# Fitting a nanobody to the strands of a FeoA-like protein

A tyrosine on one of the target's beta strands lay at the heart of this site, with a nanobody's CDR3 loop resting against its side chain and pairing with its backbone. The target was a ferrous iron transporter FeoA-like domain-containing protein from Bacteroidota.

Target sequence: MSVADAKTIRLSELPTGTRAVIKEHEQTDFKLTLMEMGCIPGEPVWIEMIAPMGDPMAIQIAGYYLSIRKQDAESIWVEVTPNYPNP

Starting nanobody: DVQLVESGGGLVQAGGSLGLSCAASGTDTSNSIAGWYRQAPGKQREMVATSWPNGSTNYADSAKGRFTISRDNAKNTVYLQMNSLKPEDTAVYYCNYLTAGYLTPGISYWGQGTQVTVSS

Co-folded model of the target and the binder:
């Protein structure tokens, strides 16, 4: 189970600047909207900035920047890719 | 076309003060995250201060208590007031706007930078 050794964490747990790829979404009322905005499996993602109170977050996804809520990020699972080249 | 123009940099003695400004044109920045960043020779660019649309601000530890970010949305301008300057504050200072709204695609815009040199 080589996939079980991968670093898979919630996007809300990803340190600012750390590169990852989207793996899956929990079932939420906002899942489809997040996917329509580019948060789909296989897309590179990182957190660019976090507001002073920890919410919202500005992420880089699909070649652009997007502001999301902490609860949005909590619903998204990512695989950390420390060797993944920055775009 | 969006343009950011920094001004206010220069040479100042340690302990002095300097006010930076960054005027934006070509887009409305009232819903953008505005920021000041700096880069000293041989170092990575680092955040100094950010101003968020909800009015909250964030400061690097090195800037807290000495620097104040502010913005004037009517003039589409962000400011950085720097007091009690130290030689280690010497860097090129860049302004940044990030136009990301909630679930709205955004773009990051950078100025060309203004040099701040603090002599001892």

Besides that tyrosine, Tyr65, the target offered Ser67 and a nearby helix to CDR3, Met49 to all three CDRs, and a loop around Pro52 to CDR2. Every structure and outcome here came from computation, not from an experiment. Each variant was built on the best design so far, called the reference.

## CDR3 and the patch around target Met49

The first variant, T104R with G106R in CDR3, was a far poorer predicted binder than the starting reference. Binder Thr104 had only grazed the target, while Gly106 had shared a backbone hydrogen bond with target Tyr65. The variant could not be placed reliably, perhaps because long, charged side chains crowded the closely paired backbones.

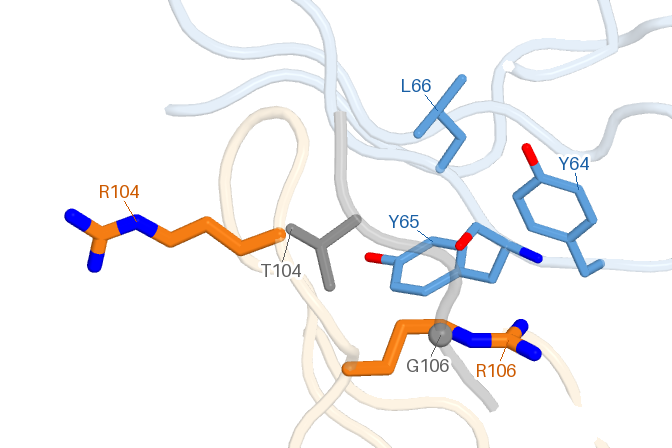
T104R and G106R near target Tyr64, Tyr65 and Leu66, with old side chains in gray, new ones in orange and target residues in blue. Only one of the repeated predictions is pictured each time, with dashes for its possible hydrogen bonds; a bond that most other predictions lack is treated as absent in the text.

W52F in CDR2 with I107P in CDR3 was strongly disfavored by the calculation. Binder Trp52 had covered target Met49 through Pro52, plus Pro56, whereas Ile107 had hardly met Tyr65. No dependable complex emerged. The smaller ring may have covered too little, or proline may have distorted CDR3.

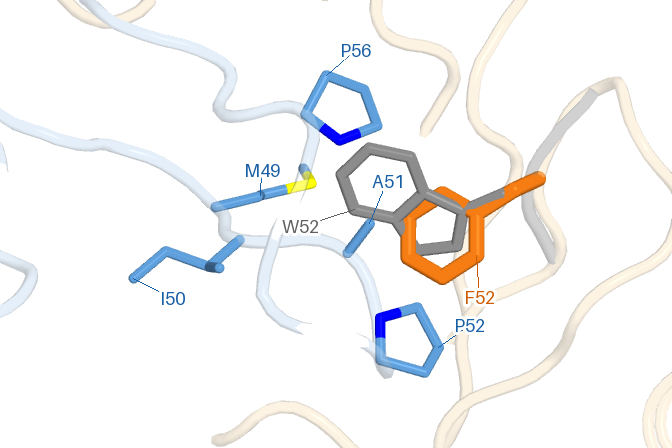
W52F, laid onto the reference pose, beside target Met49, Ile50, Pro52 and Pro56.

Predicted binding was reduced by S56A in CDR2 with L98V in CDR3. Binder Ser56 had rested on target Pro52, and Leu98 had bridged Met49 and Tyr65. Valine may have been too short for that span, but the new arrangement was uncertain and serine's hydroxyl was gone too.

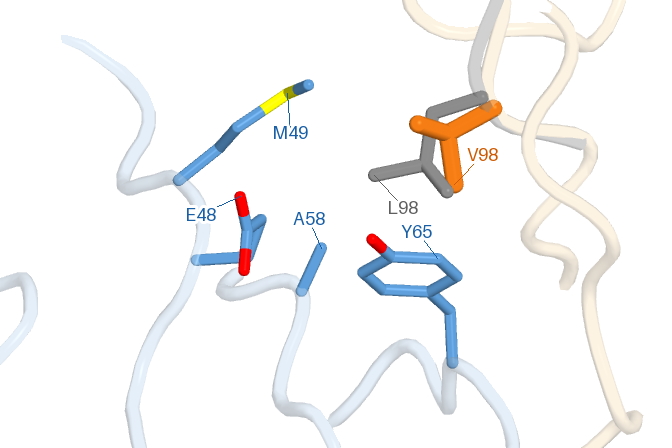
L98V among target Glu48, Met49, Ala58 and Tyr65.

## Along the target's strand and helix

The CDR3 pair L103M and S108V underperformed in silico. Binder Leu103 had leaned on the target's helix at Thr33 and Met37 while its backbone bonded to Ser67, and Ser108 had touched Tyr65. Both new side chains were nonpolar, but without a trustworthy pose the loss could not be traced to either.

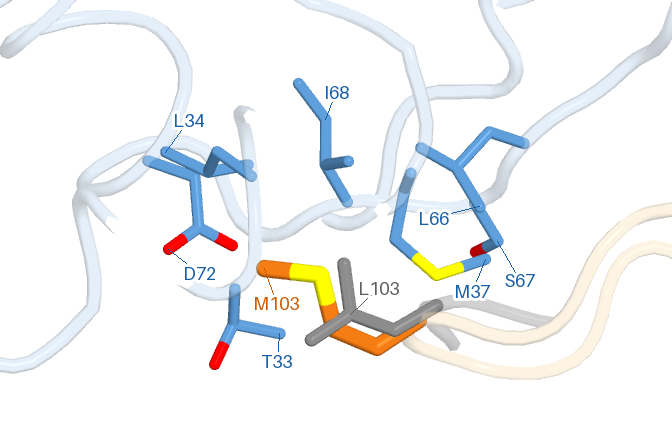
L103M beside target Thr33, Leu34, Met37 and Ser67.

I33L in CDR1 with L103Y in CDR3 sharply reduced predicted binding. Binder Ile33 had sat against target Met49, and leucine's different branching may have spoiled that fit. The variant's position was unresolved, so the effect of a larger ring beside the target's helix could not be judged separately.

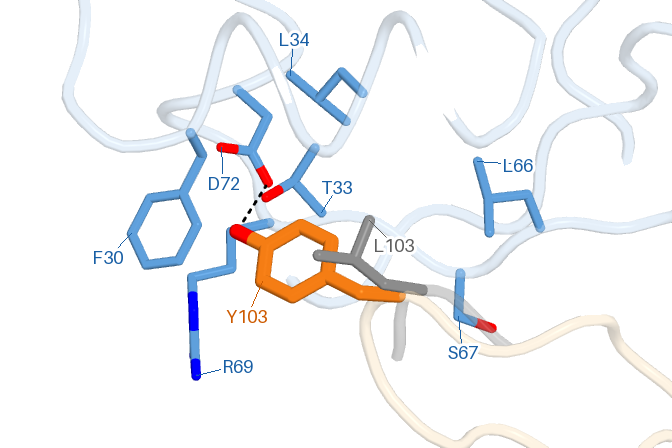
L103Y near target Phe30, Thr33, Leu34 and Asp72.

G101T with G106V was predicted to be harmful. These CDR3 glycines had made backbone hydrogen bonds to target Ser67 and Tyr65, respectively. Glycine allows close approaches and backbone angles that branched residues resist, which may have mattered at one of the positions, though no reliable structure showed which.

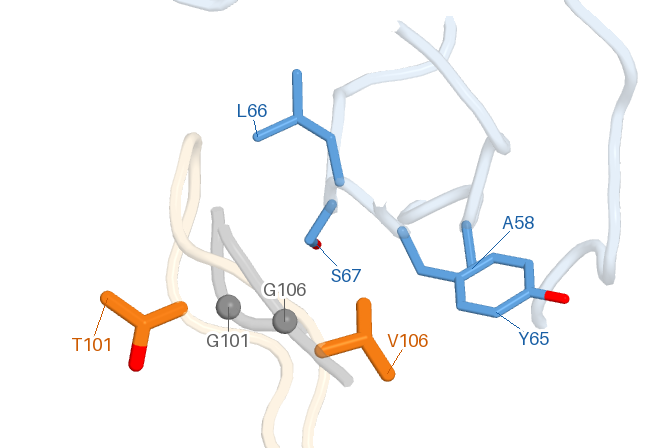
G101T and G106V along target Tyr65, Leu66 and Ser67.

G101P alone gave a poorer predicted binder. The proline lost the backbone bond to target Ser67 and only brushed that residue, while binder Asn58 gained a hydrogen bond to the backbone of target Ile50. Proline's ring locks the backbone, and that stiffness may not have suited this part of CDR3.

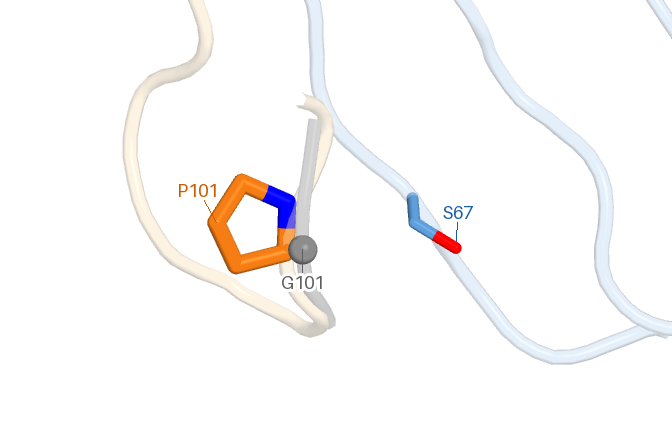
G101P next to target Ser67.

Y102Q, also in CDR3, underperformed badly in silico. Binder Tyr102 had lain against target Ile68 and Arg69 and hydrogen-bonded to Asp72. Glutamine can also form hydrogen bonds, yet it yielded no convincing complex, suggesting that the broad aromatic face was important.

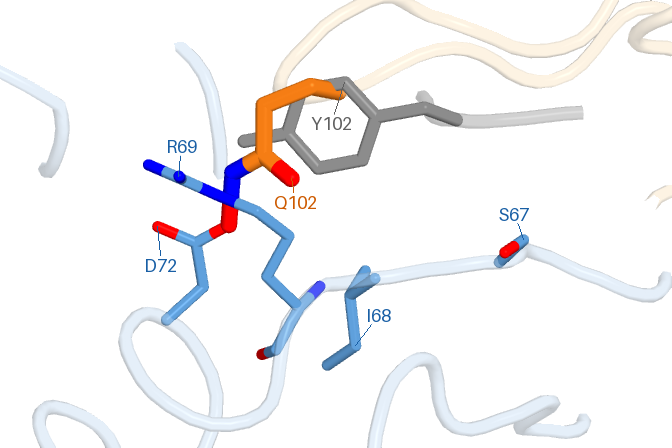
Y102Q beside target Ile68, Arg69 and Asp72.

The calculation strongly disfavored L98V with G106L, so the starting design remained the reference. One edit shortened the binder's bridge between target Met49 and Tyr65, and the other added bulk where the backbones met. The pose was uncertain, and either edit could have been responsible.

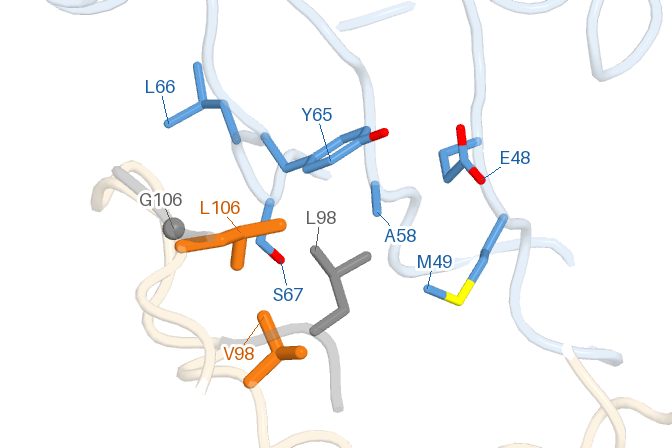
L98V and G106L around target Met49, Tyr65 and Leu66.

## Beside target Asp72 and Glu48

L103Y with S108Y made a far better predicted binder and became the reference. Binder Tyr103 kept the backbone bond to target Ser67 and the contact with Thr33, left Met37, reached Phe30 and Leu34, and hydrogen-bonded to Asp72. Binder Tyr108 lay against target Tyr65 and hydrogen-bonded to Glu48. Nearby, binder Tyr102 gave up its Asp72 bond but gained contacts with Pro56 and Ser67, and the backbone of binder Ala100 bonded to Ser67.

Each new tyrosine seemed to suit a nonpolar patch edged by an acid, offering a ring to one and a hydroxyl to the other, though neither could take sole credit. L103Y had fared badly alongside I33L, so its companion edit evidently mattered.

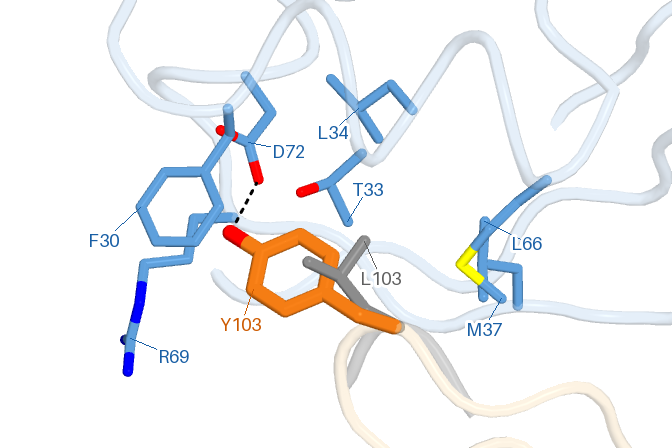
L103Y among target Phe30, Thr33, Leu34, Met37 and Asp72.

I33F in CDR1 with L98M in CDR3 was predicted to be very harmful. Both original binder residues had pressed on target Met49, with Leu98 also touching Tyr65. The variant found no dependable placement, possibly because a bulky ring and a longer, flexible chain disturbed a snug fit.

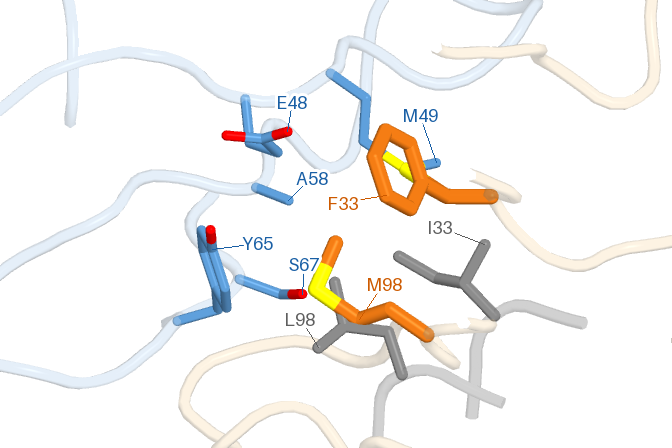
I33F and L98M around target Met49, Ala58 and Tyr65.

Predicted binding fell steeply with N58S in CDR2 and Y108D in CDR3. Binder Asn58 had touched target Pro52 and bonded to the Ile50 backbone, which serine might not reach. Aspartate removed the ring from target Tyr65 and would have put a negative charge near Glu48. Repulsion was plausible, but the complex was too uncertain to confirm it.

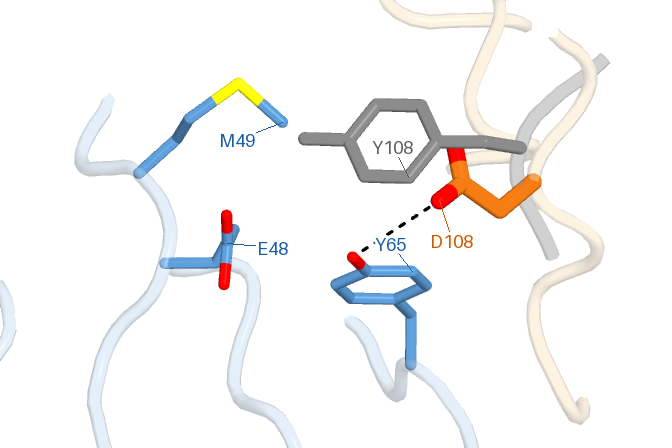
Y108D near target Glu48, Met49 and Tyr65.

## CDR2 and the target's Pro52 loop

S56Q outperformed the reference in silico and was carried forward. Binder Ser56 had touched only target Pro52. Glutamine kept that contact, added Met53, and hydrogen-bonded to the backbone of Met53 and Asp55. Its longer reach to the loop's exposed backbone probably outweighed the loss of a hydrogen bond between binder Tyr102 and target Arg69.

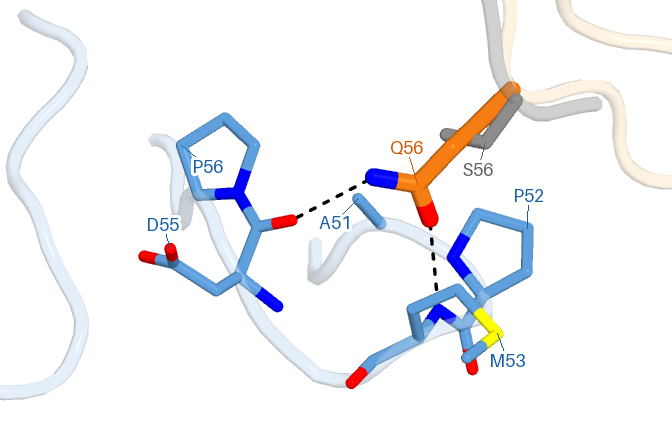
S56Q beside target Pro52, Met53 and Asp55.

## CDR3 around target Tyr65 and Ser67

L98I produced a much poorer predicted binder. Binder Leu98 had spanned target Met49 and Tyr65, whereas its isomer gave no reliable complex. Isoleucine, like valine, branches next to the backbone, and methionine does not branch at all. All three appeared in disfavored variants, suggesting that leucine's particular shape mattered, although only isoleucine was tested alone.

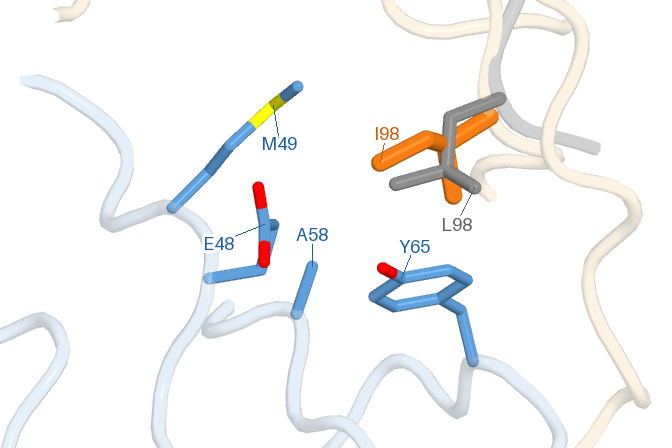
L98I among target Met49, Ala58 and Tyr65.

G101D with Y103W was disfavored by the calculation. Binder Asp101 lost the backbone bond to target Ser67 and only skimmed the strand. Trp103 still touched target Thr33 and Leu34, but lost Phe30, Ile68 and the bonds to Ser67 and Asp72. A larger ring without a hydroxyl may have fitted less well, though the aspartate could have contributed.

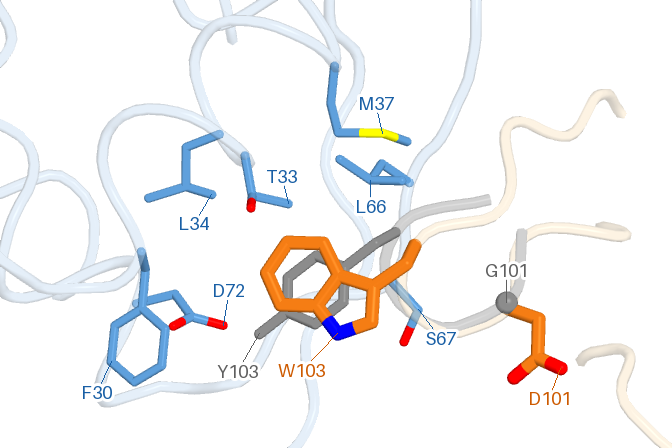
G101D and Y103W near target Thr33, Leu34, Ser67 and Asp72.

Y108L greatly reduced predicted binding. Leucine still touched target Tyr65 but lost both the contact and the hydrogen bond with Glu48, and a new bond from binder Tyr102 to target Asp55 did not compensate. Nonpolar bulk alone was apparently no substitute for tyrosine's reach and hydroxyl.

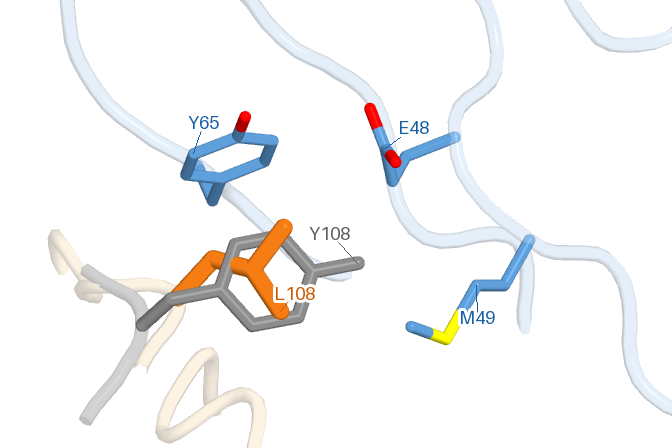
Y108L beside target Glu48, Met49 and Tyr65.

S32Y in CDR1 with G101T in CDR3 improved predicted binding, and both edits were kept. Binder position 32 had no consistent target contact before or after, and Thr101 lost the backbone bond to target Ser67. Binder Ala100 also lost its Ser67 bond and its contacts with Tyr65 and Leu66. In exchange, binder Tyr102 bonded to target Asp55, and Tyr108 reached Met49. These contacts did not clearly explain the gain, which may have come from a shift in loop shape.

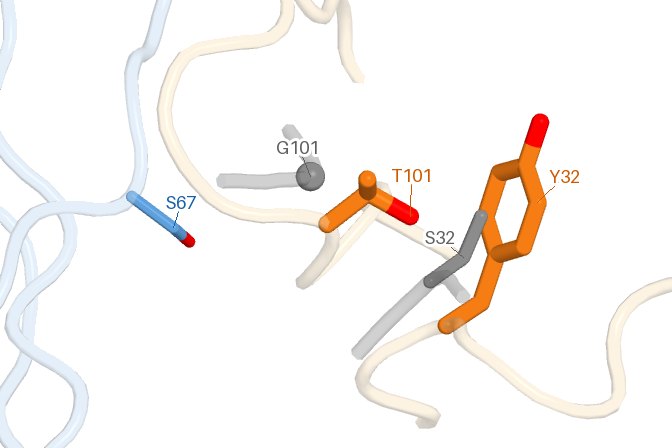
S32Y and G101T, shown with target Ser67.

A100Y was predicted to be highly harmful. Binder Ala100 had scarcely touched target Ser67. The tyrosine reached target Pro56, but neighboring binder Tyr102 lost its contact with Ser67, hinting that the added ring had unsettled the loop.

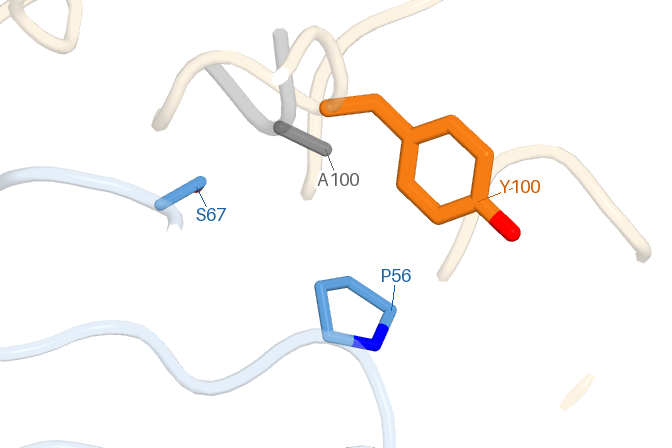
A100Y near target Pro56 and Ser67.

## The whole interface

The best design carried S32Y, S56Q, G101T, L103Y and S108Y. It was a far better predicted binder than the start, with a confidently modelled interface.

Final nanobody: DVQLVESGGGLVQAGGSLGLSCAASGTDTSNYIAGWYRQAPGKQREMVATSWPNGQTNYADSAKGRFTISRDNAKNTVYLQMNSLKPEDTAVYYCNYLTATYYTPGIYYWGQGTQVTVSS

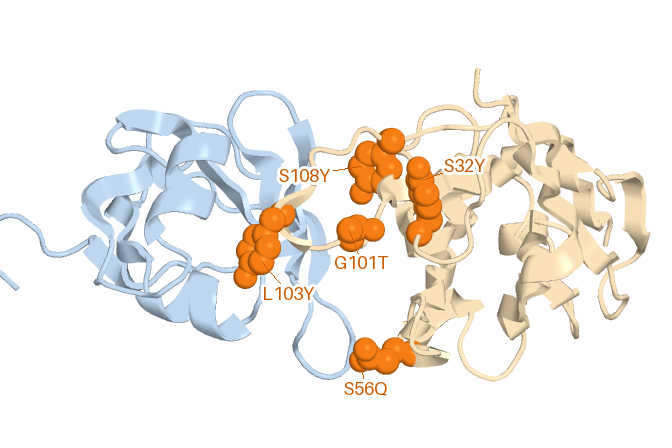
The final complex, with the target in pale blue, the binder in pale orange and side chains that differ from the start as orange spheres.

The predictions favored a binder whose CDR3 tyrosines combined ring contacts with hydrogen bonds to target acids. Tyr102 covered Ile68 and Arg69 and reached Asp55, Tyr103 linked the helix to Asp72, and Tyr108 linked Tyr65 to Glu48. They also favored leucine at binder position 98 and the long, polar glutamine at 56 for the target's loop backbone.

Binder Ile33 and Trp52 covered target Met49, and Gly106 paired with the Tyr65 backbone. Variants replacing them were disfavored, though always with a second edit present. Binder Pro105, against target Met37 and Tyr64, was never varied.

The calculations argued against altered branching at binder position 98, a large ring at 100, proline at 101, and removing the tyrosine at 102 or 108. Less directly, they discouraged tryptophan at 103 and bulk at 106.